The starting design was a nanobody of 113 residues, modelled with all three of its binding loops (CDRs) against a HicB-like antitoxin domain-containing protein from Candidatus Woesebacteria. Nothing was measured in a laboratory: the structures were predicted, and each outcome was calculated from them.

Target sequence: MIKKMLPVVVWKEGKWFVAKTLGFELASQGKTKDDAVKNLQEALDLLLEDEGVEIPHSIIPQNTEIKQIYA

Starting nanobody: DVQLVESGGGLVQPGGSLRLSCAASESILRDIPMAWYRQGPGEQRELVAVIFNERYTKYADSVKGRFTISRDNAKNMVYLLMSNLRPEDTAVYYCNRLHGDPWGQGTQVTVSS

The predicted pose of the binder on its target:
């Protein structure tokens, strides 16, 4: 079975980097960007170990792009 | 660093209930997984329950149906409601972010007749 890929946004809050999935609301933190992403991956893997837990295909974003707008 | 203070432990008879609390010193993102761990005498620390976000939780097989993890992000609190306690649940219980460091002092739960 081919694993699905999820877009992740990484940013800094104070002294921590935060990584968060798009579409599926899961986040993690780390001291570096790579650690935040690694921790997020491990959290997702743990969540998906349970029977009947799946990421609905319909909420997986396609062709993701970061844009800026004025506040 | 985030400081975590566990409380609510105590001595309880088999079949009893306890509610553990975990106070965090700083706001925790609502989507950051929080977990309870325990360490029994002569044992390694083991994962007991995880709350991933508002929708998903996970429990160790040994506590499924008896323990419930929850959190109140407005108060920076995480809880573990333990029901139908057994002697094998005796341990020091710790809370943390799923990949967090450092650890608090924990709270002792002793289940004994």
């Amino acid at each position: 079975m081919i694993k699905k890929m999820l877009p992740v946004v990484v940013w800094k809050e104070g002294k921590w980097f935060v990584a968060k999935t798009l579409g599926f609301e899961l986040a993690s933190q780390g001291k570096t960007k790579d650690d935040a992403v690694k921790n997020l991956q491990e959290a997702l893997d743990l969540l998906l170990e349970d029977e009947g837990v799946e990421i609905p295909h319909s909420i997986i974003p396609q062709n993701t792009e970061i844009k800026q707008i004025y506040a | 660093d985030v400081q975590l203070v566990e409380s609510g432990g105590g001595l309880v008879q088999p079949g009893g209930s306890l509610r553990l609390s975990c106070a965090a010193s700083e706001s925790i993102l609502r989507d950051i997984p929080m977990a309870w761990y325990r360490q029994g005498p002569g044992e390694q620390r083991e994962l007991v329950a995880v709350i991933f976000n508002e929708r998903y939780t996970k429990y160790a097989d040994s506590v499924k149906g008896r323990f419930t993890i929850s959190r109140d992000n407005a108060k920076n609190m995480v809880y573990l409601l333990m029901s139908n306690l057994r002697p094998e649940d005796t341990a020091v219980y710790y809370c943390n972010r799923l990949h967090g460091d450092p650890w608090g002092q924990g709270t002792q739960v002793t289940v004994s007749s």

Residues were numbered sequentially along each chain, without an antibody numbering scheme. CDR1 lay against the target's strands, with Leu29 on target Val18 and Ile32 along target Ala27, Ser28 and Gln29. Binder Asp31 formed a salt bridge with target Lys20 and a backbone-to-backbone hydrogen bond with Ala27, but sat near the like charge of Glu25.

In CDR2, Phe52 covered a hydrophobic patch made of target Leu26, Ala43, Leu46 and Leu47, while Lys58 paired with target Glu49 and Asp50. In CDR3, Leu98 and His99 met the target helix that carries Asn39, Glu42 and Ala43.

The first design combined I32L, P33G and F52S, and it was strongly disfavored by the calculation. No reliable pose emerged. Serine would leave bare much of the patch that binder Phe52 had covered, and glycine could loosen CDR1, but the effects could not be separated.

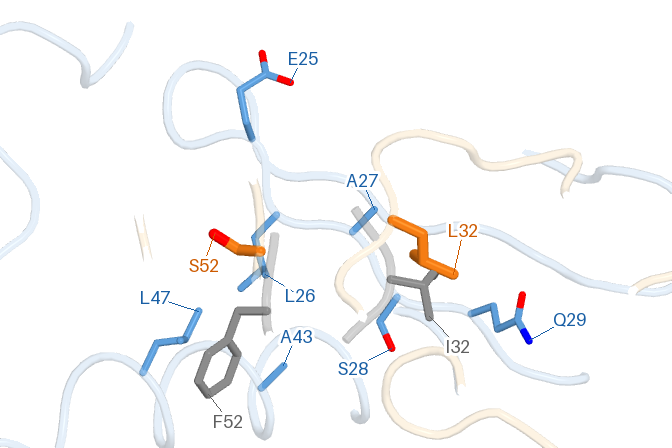
I32L and F52S near target Leu26, Ala27, Gln29 and Leu47, with old side chains in gray, new ones in orange and target residues in blue. Dashes in these pictures mark polar contacts in a single prediction; the text goes by what most predictions agree on, which may be fewer bonds.

D31W, Y56F and L98N together were disfavored, and the binder's placement was again uncertain. Binder Tyr56 had rested on target Phe24, Leu47 and Val53, and Leu98 on target Ala43 and Leu46. A polar asparagine may have been a poor match for that nonpolar stretch of helix.

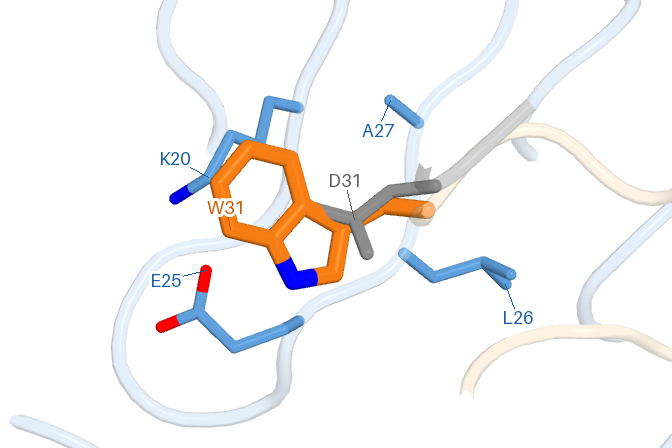
D31W beside target Lys20, Glu25, Leu26 and Ala27.

A design carrying F52Y, Y56F and R97L was also disfavored. It added a hydroxyl at the hydrophobic patch and removed the arginine that had lain against target Trp16 and hydrogen-bonded to Gln29. Without a dependable model of the new complex, the cause remained open.

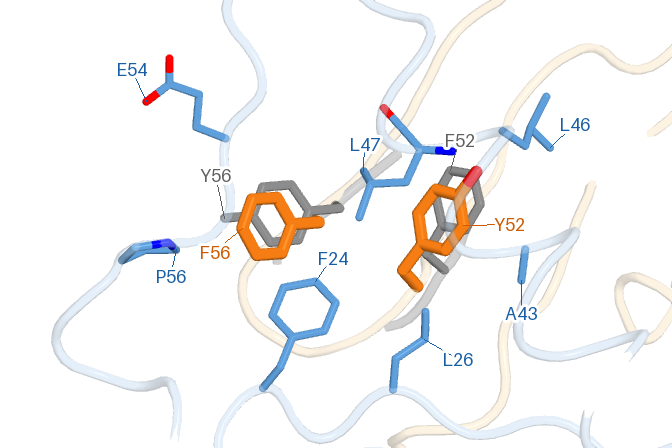
F52Y and Y56F near target Phe24, Leu26, Leu46 and Leu47.

With L29S, R30S and D31F, the calculation was essentially indifferent. Binder Ser29 lost the contact with target Val18, and position 30 had no stable partner before or after. Binder Phe31 gave up the salt bridge but lay against target Lys20 and Glu25 through Ala27, keeping the backbone hydrogen bond. Its packing may have offset the losses. The starting sequence remained the working design.

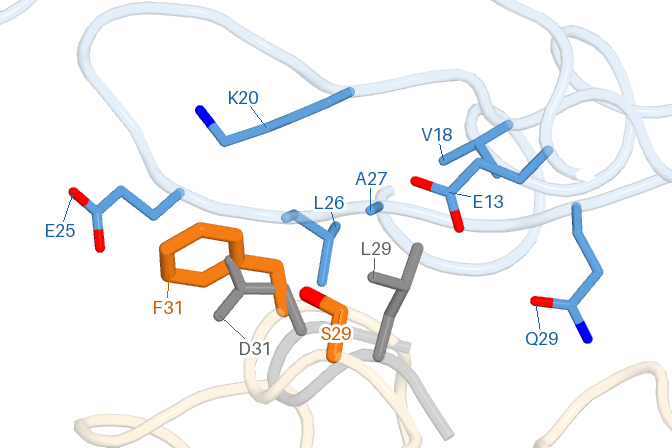
D31F and L29S near target Val18, Lys20, Glu25 and Ala27.

The related set L29F, R30S and D31F was neither favored nor disfavored, and was not kept. Binder Phe29 reached target Glu13 instead of Val18, Phe31 sat as before, and Arg97 lost its hydrogen bond to target Gln29. In this background, position 29 evidently accepted either a small side chain or a ring.

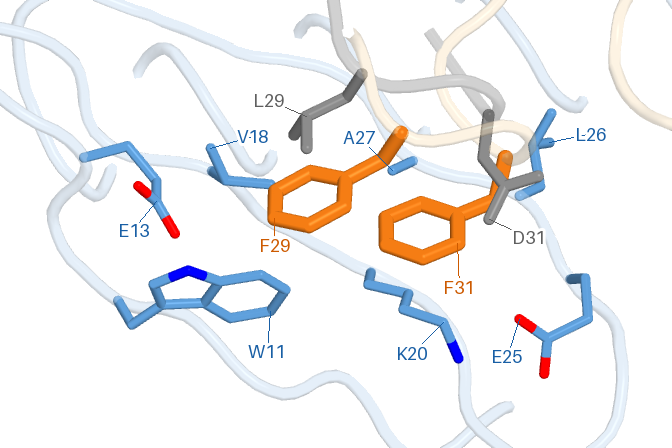
D31F and L29F near target Glu13, Val18, Lys20 and Glu25.

Next came D31E, F52H and R97I, which the calculation strongly disfavored. No trustworthy pose was found. Glutamate preserved the charge at binder position 31, whereas histidine offered the target's leucines a smaller, more polar ring, a plausible source of the penalty.

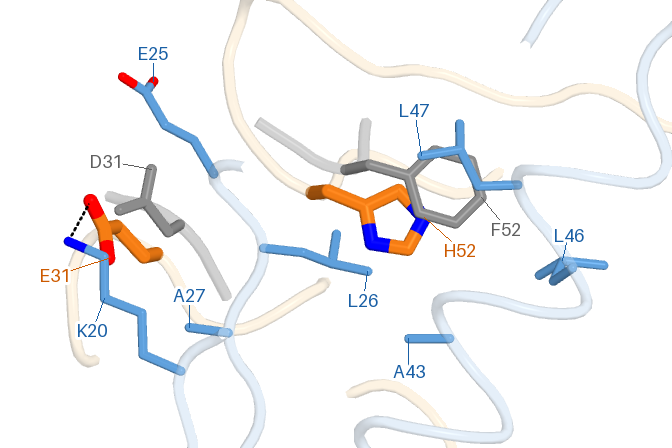
D31E and F52H near target Lys20, Leu26, Leu46 and Leu47.

F52M, K58R and L98V were strongly disfavored as a group, and the complex could not be modelled with confidence. Each mutation preserved hydrophobicity or charge, but all three original residues had touched target Leu46. This suggested that side-chain shape mattered around that helix.

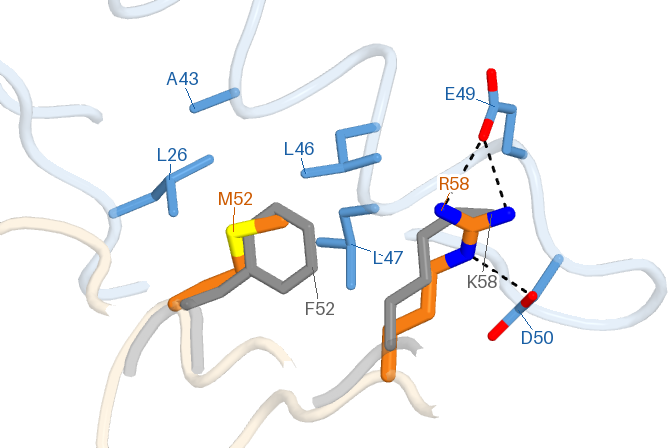
K58R and F52M near target Leu46, Leu47, Glu49 and Asp50.

The design with D31K, I32L and N53H was disfavored and yielded no clear pose. Lysine would put a positive charge near target Lys20, and histidine might not reproduce the hydrogen bond from binder Asn53 to the backbone of target Glu25. Either could have contributed.

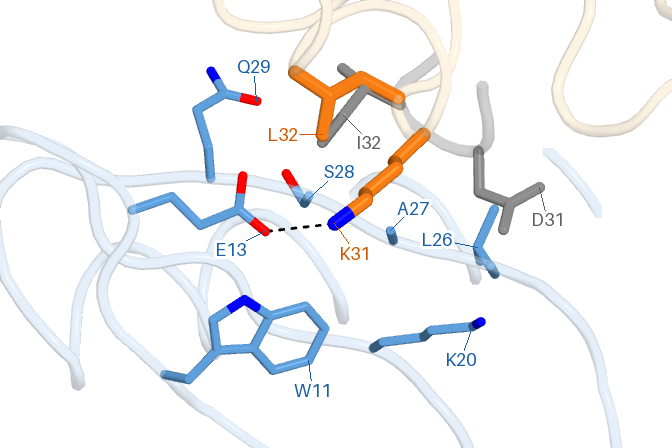
D31K and I32L near target Lys20, Ala27, Ser28 and Gln29.

Pairing D31W with Y56N was favored by the calculation, and this became the working design. Binder Trp31 spread over target Lys20 and Glu25 through Ala27, retaining the backbone hydrogen bond while removing a negative charge near Glu25. Binder Asn56 kept only target Leu47 of the tyrosine's partners, and Asn53 gained packing against target Glu25. Neither mutation was tested alone, but tryptophan was clearly tolerated, so the earlier setback with D31W probably involved its companions.

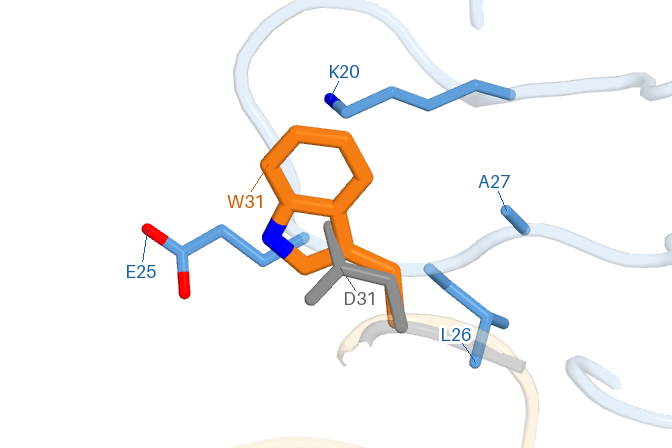
D31W against target Lys20, Glu25, Leu26 and Ala27.

On this new background, I32V and F52R were strongly disfavored, leaving no credible pose. Valine shortened the side chain that had met target Ala27 and Gln29. Arginine would bring a charge among the target's leucines, where shedding its water was likely to be costly.

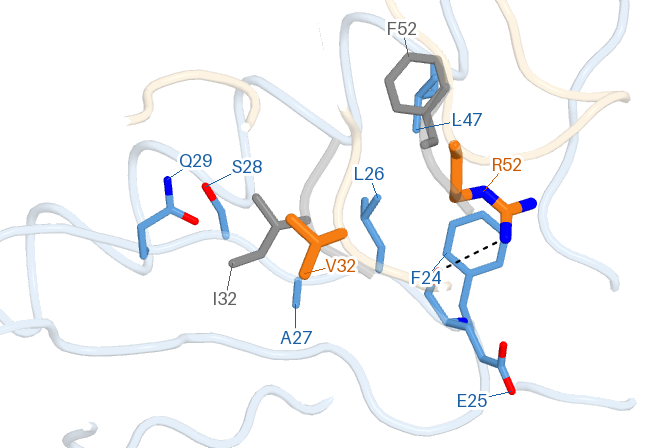
F52R and I32V near target Leu26, Ala27, Gln29 and Leu47.

The combination of I32L, F52Y and N53H was likewise strongly disfavored, and the binder could not be placed reliably. All three mutations had appeared in disfavored designs before. Altered packing on the target strand, a hydroxyl among the leucines and loss of the bond to target Glu25 were all possible causes.

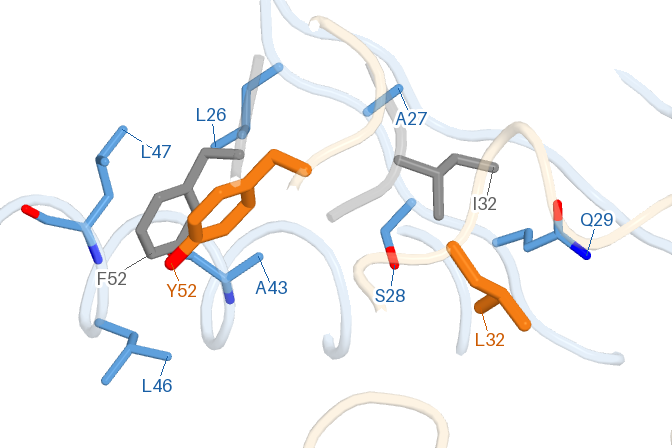
F52Y and I32L near target Leu26, Ala27, Gln29 and Leu46.

L29Y, W31D and I32M were favored, and all three passed into the working design. Binder Tyr29 kept the contact with target Val18, extended to Glu13 and Lys20, and hydrogen-bonded to Glu13. A ring with a polar tip appeared to suit this mixed surface. The restored Asp31 regained its salt bridge with target Lys20, while the flexible Met32 recovered a contact with target Ser28 that the previous working design had lost. The credit belonged to the set.

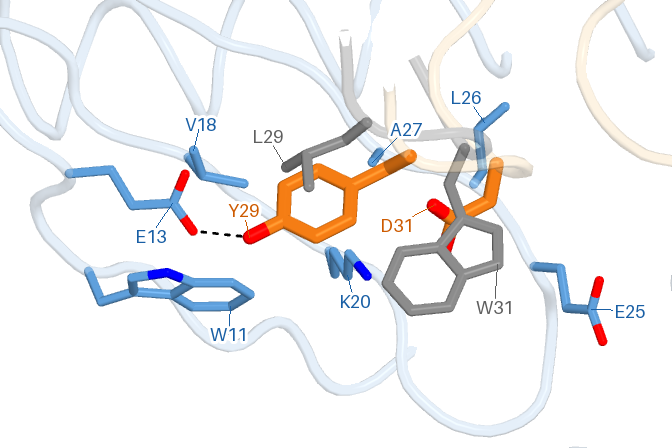
W31D and L29Y near target Glu13, Val18, Lys20 and Glu25.

Introducing E54S, H99Q and D101E gave a strongly disfavored design. Binder His99 had hydrogen-bonded to target Glu42 and made a backbone hydrogen bond with Gln29, whereas Gln99 only rested against target Asn39. Binder Ser54 gained a hydrogen bond to target Glu25, Tyr29 lost its bond to target Glu13, and position 101 still made no lasting contact.

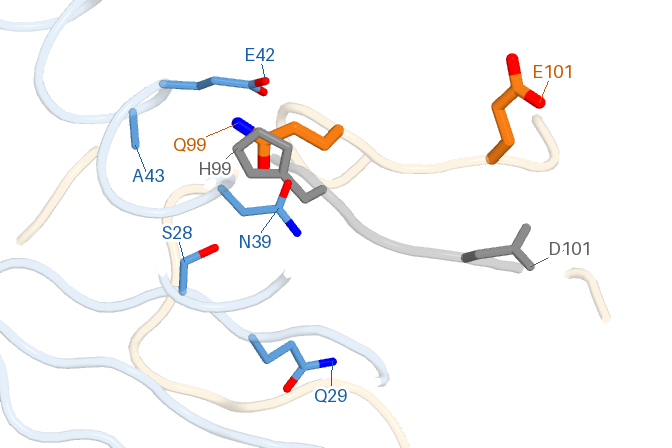
H99Q and D101E with target Gln29, Asn39, Glu42 and Ala43.

E54S and H99Q without D101E were strongly disfavored too, so the penalty did not require that third mutation. Binder Gln99 found the backbone of target Asn39 but again missed Glu42. Because binder position 54 only grazed target Glu25 with either side chain, losing the histidine was the likelier cause.

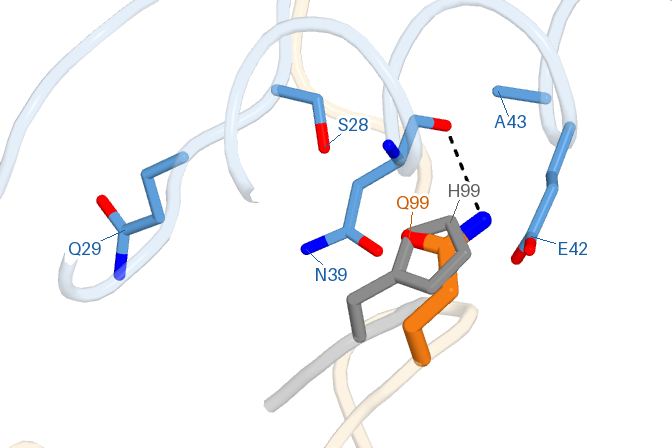
H99Q beside target Gln29, Asn39, Glu42 and Ala43.

When N56V and K58T were combined, the calculation strongly disfavored the result. Valine touched target Leu47 just as asparagine had. Threonine, short and neutral, made only a hydrogen bond to target Asp50, where lysine had lain across Leu46 and formed salt bridges with Glu49 and Asp50. The lost reach and charge probably explained the decline.

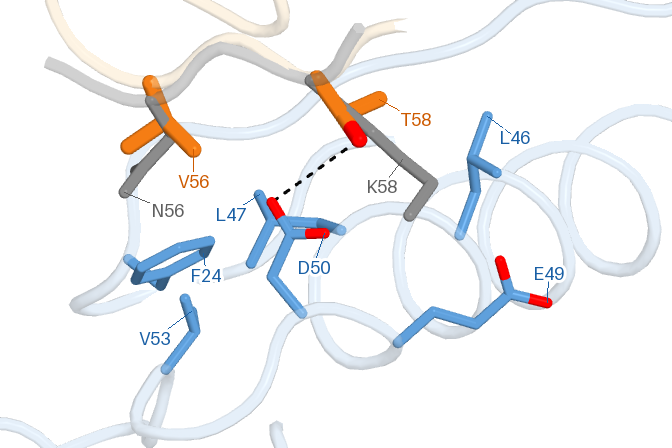
K58T and N56V near target Leu46, Leu47, Glu49 and Asp50.

A design with E54S, R97Y and D101E was favored and became the working design. The contacts did not explain why: binder Tyr97 touched target Gln29 less than arginine had, Ser54 only brushed target Glu25, and Glu101 had no stable partner. The presence of E54S and D101E here did strengthen the case against H99Q.

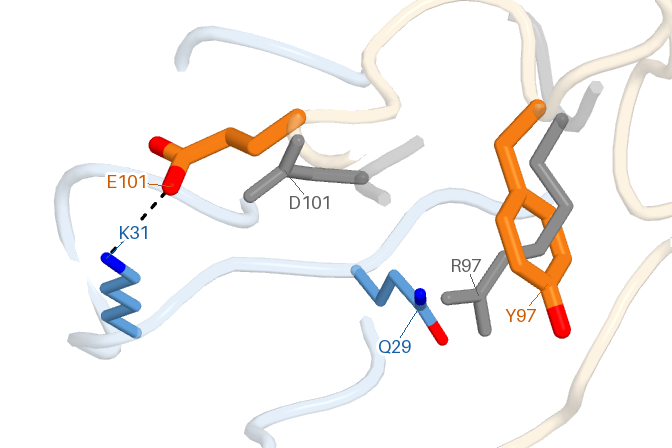
R97Y and D101E with target Gln29 and Lys31.

D31Y, F52L and N53T were strongly disfavored, with no dependable pose to inspect. Other aromatic residues had been tolerated at binder position 31, so suspicion fell more on losing the Phe52 ring or the hydrogen bond from Asn53 to target Glu25.

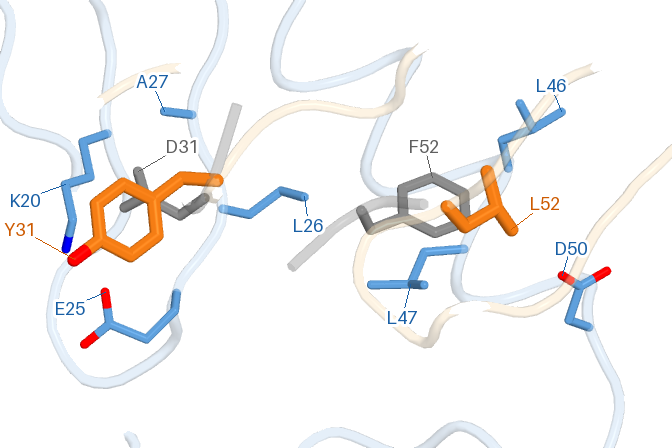
D31Y and F52L near target Lys20, Glu25, Leu26 and Leu47.

The pair Y29R and N53K was strongly disfavored by the calculation. Both new binder residues formed salt bridges, Arg29 with target Glu13 and Lys53 with target Glu25. These apparently did not repay the loss of the tyrosine's packing and the asparagine's bond to the target backbone.

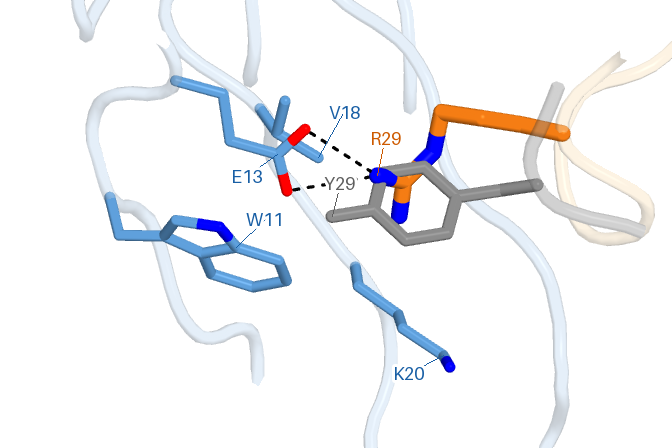
Y29R near target Trp11, Glu13, Val18 and Lys20.

The best design overall therefore carried L29Y, I32M, E54S, Y56N, R97Y and D101E. It was strongly favored over the starting design, although its predicted interface was only moderately confident.

Final nanobody: DVQLVESGGGLVQPGGSLRLSCAASESIYRDMPMAWYRQGPGEQRELVAVIFNSRNTKYADSVKGRFTISRDNAKNMVYLLMSNLRPEDTAVYYCNYLHGEPWGQGTQVTVSS

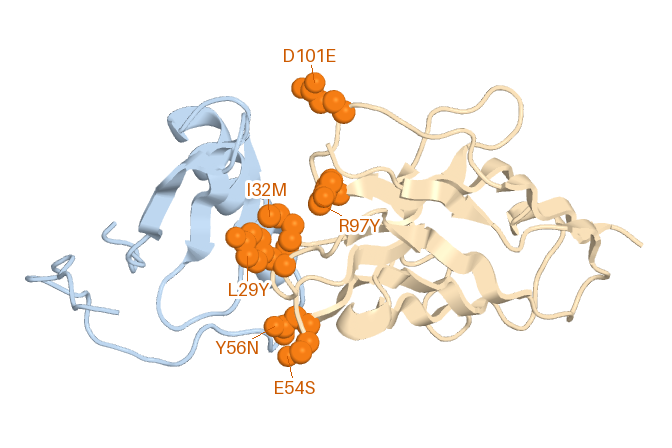
The final complex, with the target in pale blue, the binder in pale orange and the side chains that differ from the start as orange spheres.

Taken together, the predictions favored a binder with phenylalanine at position 52, covering target Leu26, Leu46 and Leu47, and the nonpolar Leu98 on target Ala43 and Leu46. Every design that replaced either was disfavored, though always alongside other mutations. Around this center they favored specific polar partners: His99 for target Glu42, the long, positive Lys58 for target Glu49 and Asp50, and Asn53 for the backbone of target Glu25.

Along the target's strands, the preferred binder combination was Tyr29, Asp31 and Met32, although position 31 also accepted large rings that kept its backbone bond to target Ala27. Binder positions 30, 54, 56, 97 and 101 allowed some change. The predictions argued against shrinking the hydrophobic center or making it polar, against assuming that a similar side chain would fit there equally well, and against trading established packing and hydrogen bonds for new salt bridges.